# Substitutions in an antibody Fv modelled against a ribonuclease P protein

Target, the ribonuclease P protein component from the Patescibacteria group: MLPKENRLRLDKDIKTLFAKGKGVFGVICGIKYRSNHLSVSRFAVVVGIKVSKKAVVRNRLRRQIRAMLRQELEHFRPGYDLMILVRPAAVNQTRDEIQTDLLKNLKKTPVL

Starting Fv: VH: EVQLQQSGAELVRPGALVKLSCKASGFTLRDSFIHWVKQRPEQGLELIGWIDPKDGETIYDPKFQDKASITADTSSNTAYLQLSSLTSEDTAVYYCARWVDFSLKYWGQGTTLTVSS VL: DIKMTQSPSSMSASLGESVTITCKASRDVFGFLSWYQQKPWKSPKTLIYYADNLEDGVPSRFSGSGSGQDYSLTISSLESDDTATYYCLQLFSELGTFGSGTKLELK

Backbone model:
Amino acid sequence: MLPKENRLRLDKDIKTLFAKGKGVFGVICGIKYRSNHLSVSRFAVVVGIKVSKKAVVRNRLRRQIRAMLRQELEHFRPGYDLMILVRPAAVNQTRDEIQTDLLKNLKKTPVL
Amino acid sequence: EVQLQQSGAELVRPGALVKLSCKASGFTLRDSFIHWVKQRPEQGLELIGWIDPKDGETIYDPKFQDKASITADTSSNTAYLQLSSLTSEDTAVYYCARWVDFSLKYWGQGTTLTVSS
Amino acid sequence: DIKMTQSPSSMSASLGESVTITCKASRDVFGFLSWYQQKPWKSPKTLIYYADNLEDGVPSRFSGSGSGQDYSLTISSLESDDTATYYCLQLFSELGTFGSGTKLELK
């Protein structure tokens, strides 16, 4: 869904983002973010078991959020690692409600 | 065995400067994040700040930003906490701790600092 | 800034009782909360990490729970060795924040 260069995947980079990243607090999701010194911004989407015990629900949420990030890629500034942390409240929200919350909170980061 | 060995107790005068040490063994400091924690007598735990020894990046609680300086020397596997312009409010036990898996899993034994005239 | 409201500040309980200590964060900390036990003149000891994972070597009568802003530590069968002060710590924000602590005494 996201291009390979925009995917935050290495355990080392994810642990660094958790330890050193700044937080943005949303109703449906939270964001951890940090400068990365690369020519692109990279994203990880985290949907934990506490959001839903059903894998199909977690995978649907991941797909939806990755698609939203893909739609906005051309508007993102480069040079940031971001983690999108999905809250349990997301399960009962429409795609539009999730997108509104996500974009509102991304605008609080330097990436937009 | 992972250990954090802190320097011995300090008795210092007001206005002095002190540098406390925290030597790591059983792991490489470069690959860790080291937090410093203050505890005044009969009080709770306060985070002072932390360091990434790999690149020297530090974060401080604003309350300590003009009081504390955290450094690390990866060649000696040691982290340091420097406290300046000491007052009686700085009398406390100071801990170093290693961040692992979203907790402060390993703790030094603490260094008691007493600031007295 | 994330504020941690820990309660109660102190409590007394009898051997064999179950007790619960709570921490409320001013914002969602997404499970990045840990629990510590500190005995007099000792360094803190990790009990629970990532809200509900028991640290190796910690007795199973200790358990953590919660999500979002609300977290709890439960000791389900108090023993004399459990006399200590307990702290929560959130590590979601860049710096992290301790709760104010709960002093547990046995009757």

The site is a basic surface with exposed hydrophobic patches. The heavy chain (HC) meets a target helix bearing F18, A19 and K20. The light chain (LC) covers strand residues F25, G30, K32 and L85 and reaches loop residue R87. Residues labelled HC or LC belong to the antibody, and numbering is sequential along each chain.

All structures and binding outcomes here are computed, and none is measured. Each variant is built on and compared with the current lead, initially the starting Fv.

## HC W50Y/D52Y

HC W50 rests against target A19 and K20, and HC D52 forms a salt bridge with K20. With tyrosine at both positions, the variant comes out behind in the prediction. Its placement is uncertain, but a smaller ring and a missing carboxylate may leave the lysine less well held.

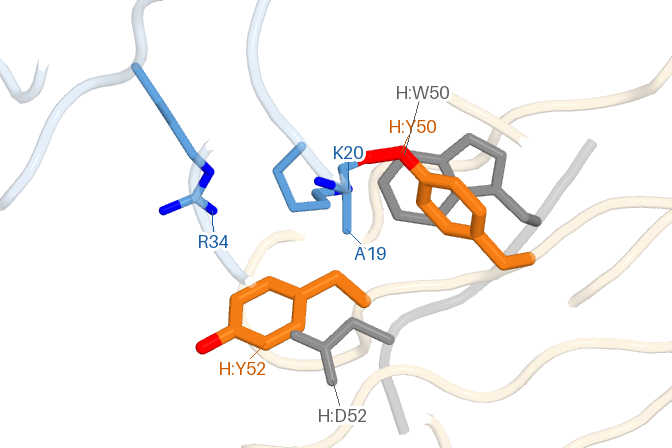
HC W50Y/D52Y near target A19, K20 and R34, with old side chains gray, new ones orange and target residues blue. Throughout, dashed lines are the polar contacts of just the one model drawn; the text goes by what most predictions agree on, which may be fewer bonds.

## LC L91E/E94D

In CDR-L3, LC L91 grazes target F18 and LC E94 lies against target K22. The prediction puts this variant behind, with no reliable binding geometry. A carboxylate beside the F18 ring could be costly to desolvate, although the shorter acid at LC 94 may also contribute.

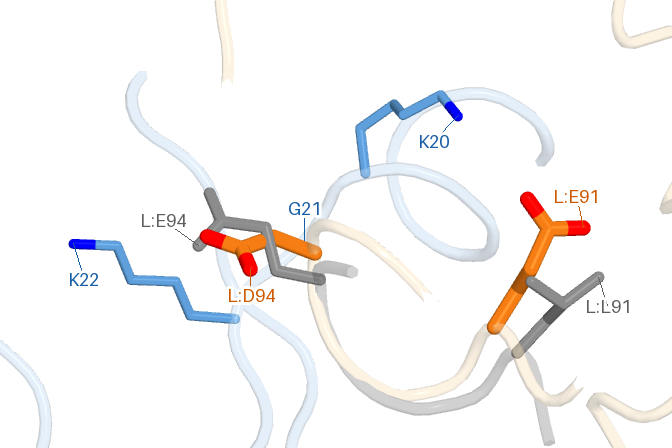
LC L91E/E94D with target K20, G21 and K22.

## HC F33W/LC F92Y

HC F33 contacts target A19 and K20. LC F92 sits among target F25, K32 and L85 and makes a backbone hydrogen bond to K32. Enlarging both aromatics leaves the variant behind in the prediction. The complex is poorly defined, and either the indole or the added hydroxyl could crowd a close fit.

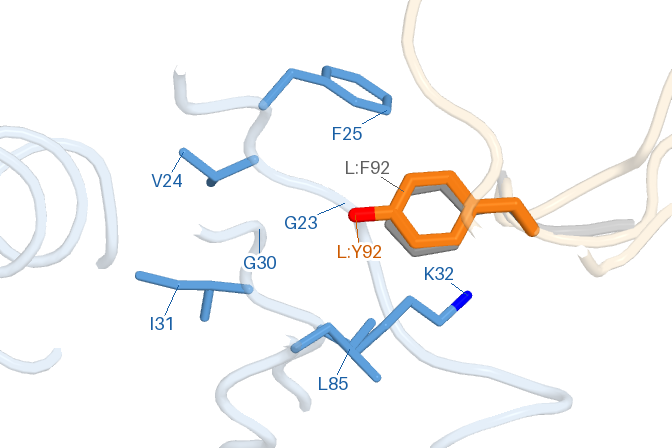
LC F92Y, overlaid on the earlier pose, with target F25, K32 and L85.

## HC D52F/LC F92L

These substitutions replace an acid paired with target K20 and the ring lying against target F25, K32 and L85. The variant falls behind in the prediction and cannot be placed with confidence. Phenylalanine cannot form the salt bridge, and leucine offers less flat surface, so either could be responsible.

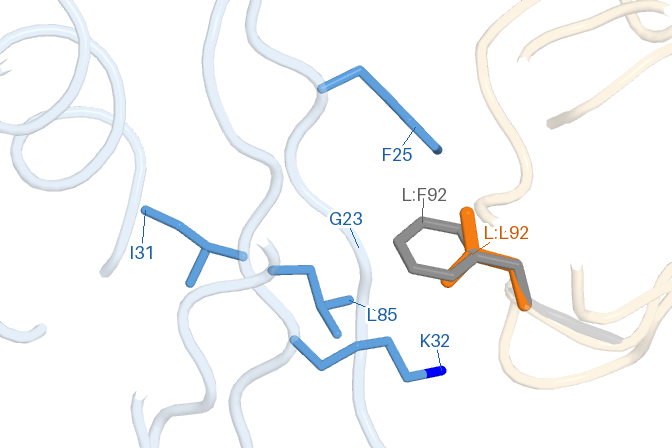
LC F92L, overlaid on the earlier pose, with target F25, K32 and L85.

## LC F92Y/E94L

LC F92, on the target's strands, gains a hydroxyl, while LC E94, beside target K22, becomes a branched hydrophobe. In the prediction, the pair comes out behind. No dependable contacts emerge. Both variants carrying LC F92Y trail, which suggests a poor setting for the hydroxyl without isolating its effect.

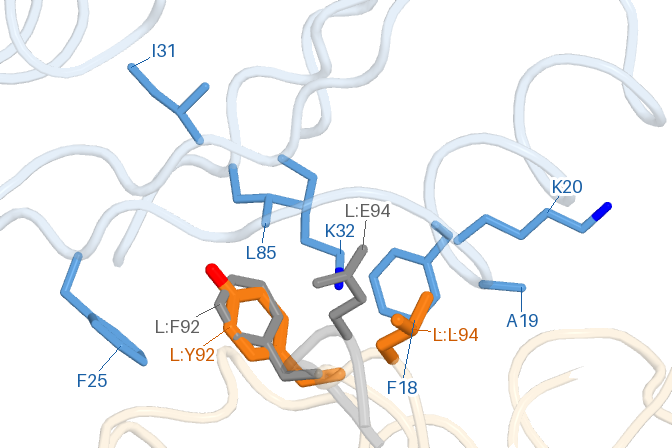
LC F92Y/E94L with target F18, K20, F25, K32 and L85.

## LC R27Y/F30I

In CDR-L1, LC R27 leans on target F25, and LC F30 spans target G30, L85 and R87. This variant ends up behind in the prediction, its orientation unresolved. Glycine leaves room for a ring to lie close to a strand, and β-branched isoleucine may fill that space less well.

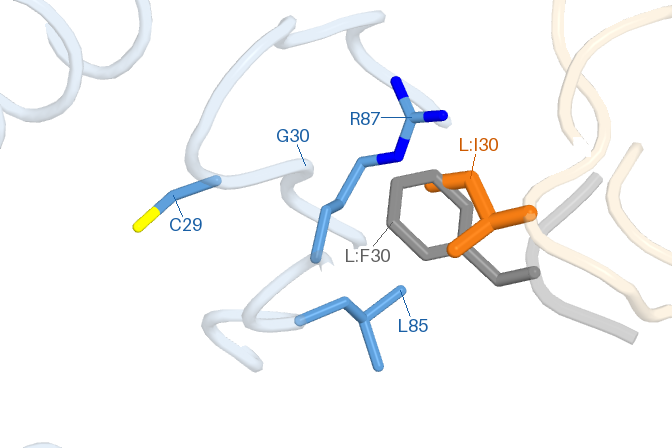
LC F30I with target G30, L85 and R87.

## HC D52E/LC R27L

The acid at HC 52, paired with target K20, lengthens, and the arginine against target F25 becomes leucine. The prediction places the variant behind. There is no trustworthy model of its interface. Glutamate might misalign the salt bridge despite keeping the charge, or leucine might lack the reach of arginine.

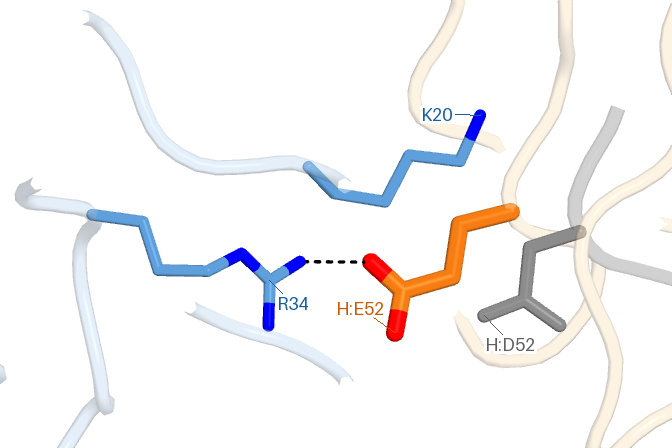
HC D52E with target K20 and R34.

## HC F102Y/LC E94M

HC F102, in CDR-H3, contacts target F18, and LC E94 contacts target K22. The variant comes out far ahead in the prediction and becomes the current lead.

HC Y102 now touches target K15 as well as F18, and LC M94 lies against target K20. HC W99 gains K15 and F18, and LC F92 also reaches F18. Meanwhile, HC F33 loses K20 and LC I2 loses target F25.

The antibody appears to settle more closely around the helix. Tyrosine offers lysine a ring and a polar tip, while flexible methionine can follow a lysine's aliphatic stem. The two contributions cannot be separated.

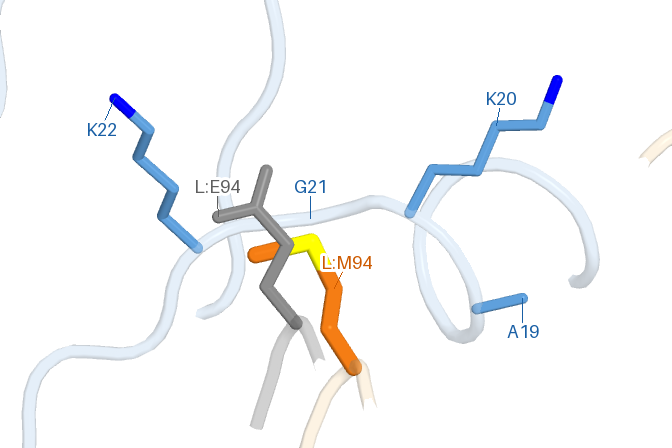
LC E94M with target A19, K20, G21 and K22.

## HC Y102F/LC D28E

HC Y102, against target K15 and F18, reverts to phenylalanine, and LC D28, salt-bridged to target R87, lengthens. The result is far behind in the prediction, without a well-defined complex. This is consistent with a useful role for the tyrosine hydroxyl, but the glutamate could also account for it.

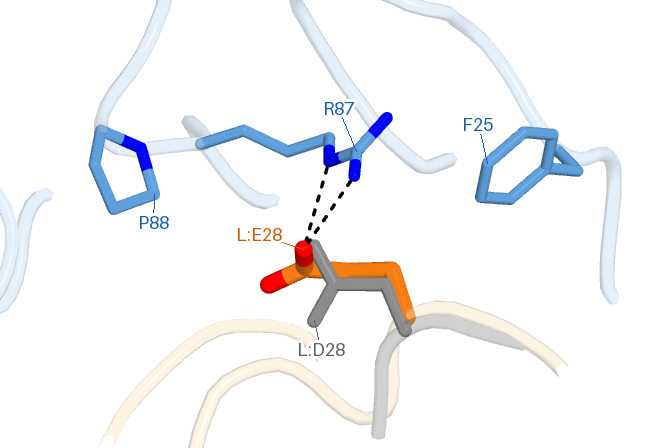
LC D28E with target F25, R87 and P88.

## HC F33Q/P53A

HC F33 covers target A19, whereas HC P53 makes no lasting contact. The prediction leaves this variant far behind and its position in doubt. Glutamine is probably a poor partner for alanine's methyl group, and removing proline may loosen CDR-H2.

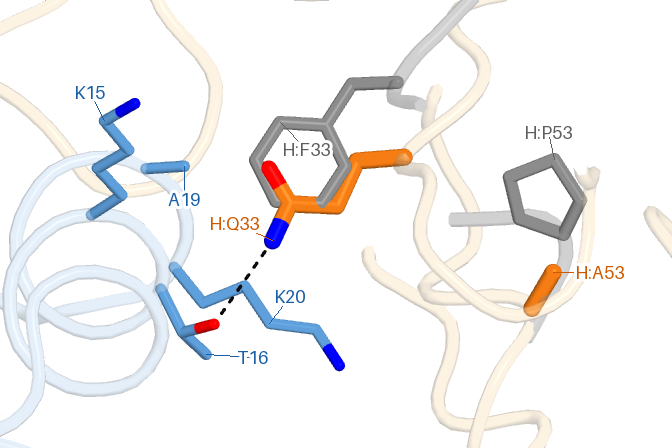
HC F33Q/P53A with target K15, T16, A19 and K20.

## HC F33Q/W99F

Both positions face the target helix, HC F33 at A19 and HC W99 at K15 and F18. This combination lands far behind in the prediction. Its contacts cannot be assigned reliably, but both substitutions reduce the aromatic surface available to cover the helix, a plausible cause.

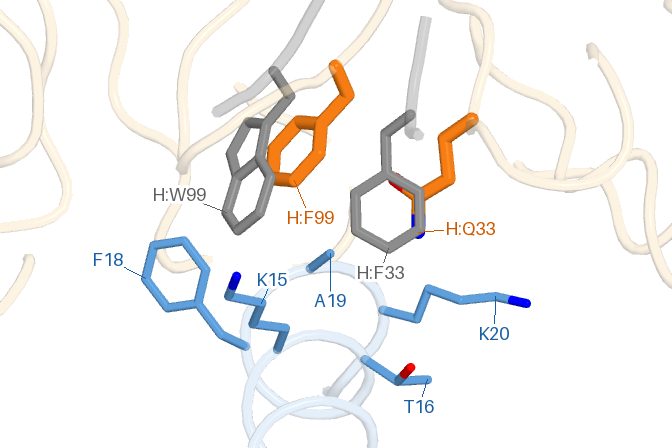
HC F33Q/W99F with target K15, F18, A19 and K20.

## LC D28S/F92L

LC D28 pairs with target R87, and LC F92 now touches target F18 alongside F25, K32 and L85. With both side chains smaller, the variant comes out far behind in the prediction. No clear arrangement is found. Leucine may underfill the space between helix and strands, and serine offers R87 neither charge nor much surface.

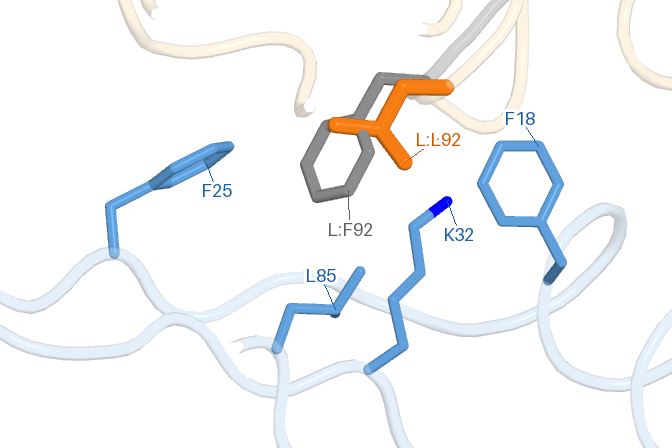
LC F92L, overlaid on the earlier pose, with target F18, F25, K32 and L85.

## LC D28W/Y50K

The salt bridge partner of target R87 becomes tryptophan, and LC Y50, which only brushes target K50, becomes lysine. The prediction puts the variant ahead, and it becomes the current lead, retaining HC F102Y/LC E94M.

LC W28 lies against target R87 and P88. LC K50 has no persistent contact, while framework residue LC S67 now meets target K50. A broad indole suits both arginine and proline and may more than replace the salt bridge, although the contribution of LC Y50K is unknown.

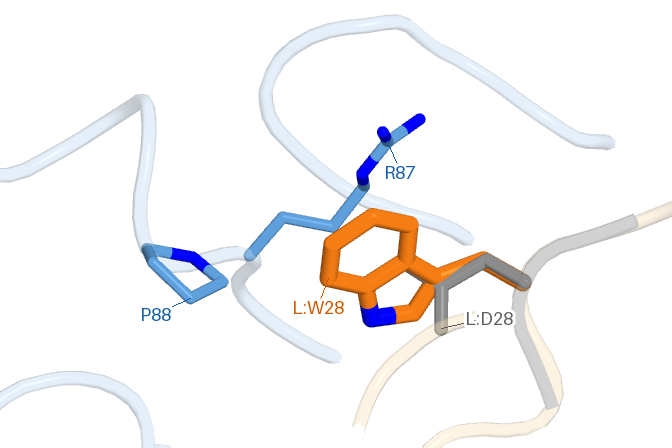
LC D28W with target R87 and P88.

## HC W99S/Y102L

HC W99 and HC Y102 both press on target K15 and F18. Replacing the two rings puts the variant far behind in the prediction. The model does not settle on an interface, probably because serine and leucine cover too little of this part of the helix.

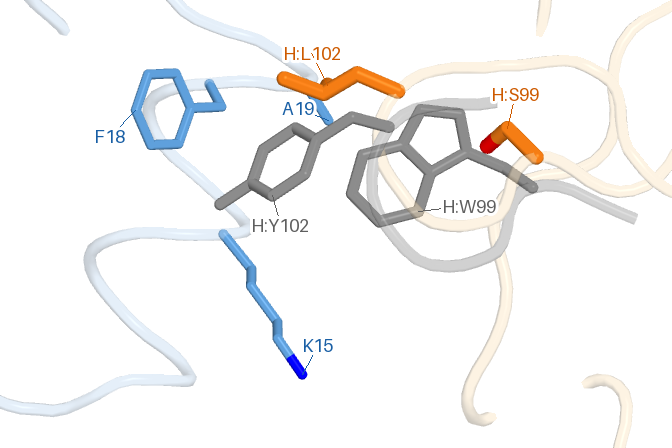
HC W99S/Y102L with target K15, F18 and A19.

## HC K54G/D101M

In the current lead, HC K54 sits near the like-charged target K12, and HC D101 forms a salt bridge with target K15. The variant finishes far behind in the prediction, with its placement uncertain. Losing the salt bridge, or adding glycine's flexibility to CDR-H2, may outweigh any relief of repulsion.

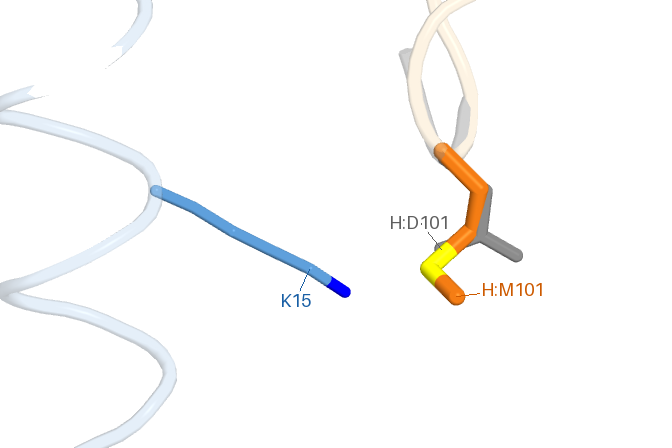
HC D101M, overlaid on the earlier pose, with target K15.

## HC Y102H/LC F30W

HC Y102 contacts target K15 and F18, and LC F30 contacts target G30, L85 and R87. In the prediction, this exchange of rings comes out far behind.

LC W30 keeps those contacts, adds target F25 and hydrogen bonds to the backbone of target V86. HC H102 retains only F18, and HC D101 loses its salt bridge to K15, although HC F33 now touches that lysine. A weaker hold on K15 may outweigh the added LC contacts, but a cost from the tryptophan cannot be excluded.

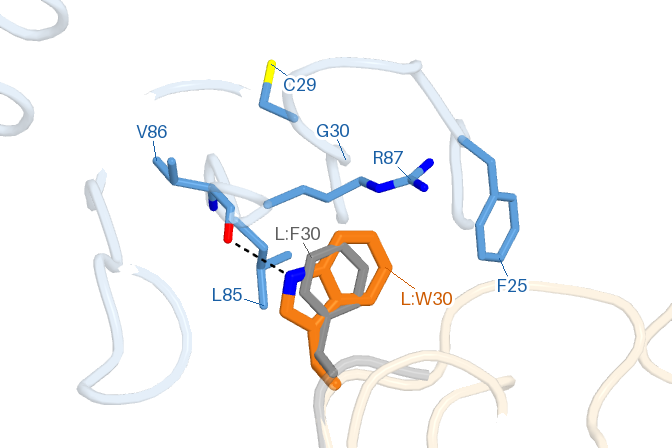
LC F30W with target F25, G30, L85, V86 and R87.

## HC K54S/LC L91G

HC K54 lies near target K12, and LC L91 is at the edge of target F18. The prediction places this variant behind.

HC S54 makes no sustained contact, and LC G91 still skims F18. HC F33 regains target K20, but HC W99, D101 and Y102 all lose target K15. The substitutions may shift CDR-H3 indirectly, though the contacts do not show how.

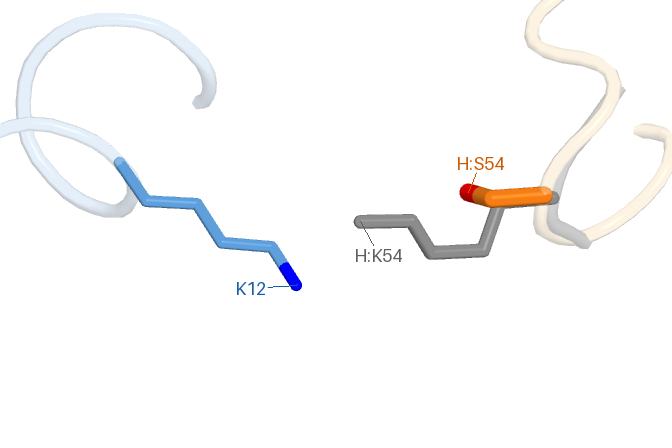
HC K54S with target K12.

## Overall lead

The best design carries HC F102Y and LC D28W/Y50K/E94M. It comes out far ahead of the starting Fv in the prediction, with a confidently modelled interface.

Final Fv: VH: EVQLQQSGAELVRPGALVKLSCKASGFTLRDSFIHWVKQRPEQGLELIGWIDPKDGETIYDPKFQDKASITADTSSNTAYLQLSSLTSEDTAVYYCARWVDYSLKYWGQGTTLTVSS VL: DIKMTQSPSSMSASLGESVTITCKASRWVFGFLSWYQQKPWKSPKTLIYKADNLEDGVPSRFSGSGSGQDYSLTISSLESDDTATYYCLQLFSMLGTFGSGTKLELK

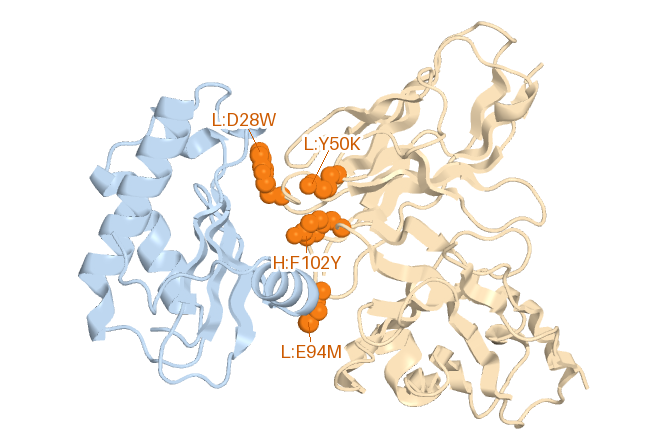
The final complex, with the target pale blue, the antibody pale orange and side chains that differ from the start as orange spheres.

## What this target wants from a binder

Because substitutions come in pairs, preferences at single positions are inferences. On the target helix, the predictions favor aromatic cover with acids alongside. HC W99 and Y102 cover K15 and F18, HC D101 pairs with K15, and LC F32 adds a ring at F18. HC F33 and W50 cover A19. Target K20 takes salt bridges from HC D52, D55 and E57 and nonpolar contact from HC W50 and LC M94.

On the target's strands, the predictions favor phenylalanine at LC 30 and LC 92, with the long LC R27 against F25. At target R87 and P88, they favor the broad ring of LC W28, so a basic residue need not always be met with an acid.

The changes to avoid, according to the predictions, are shrinking the central aromatics, replacing HC D52 or D101, and loosening the hold on target K15. Neither extra contacts elsewhere nor removal of the like charge near target K12 is enough to bring a variant ahead when that hold weakens.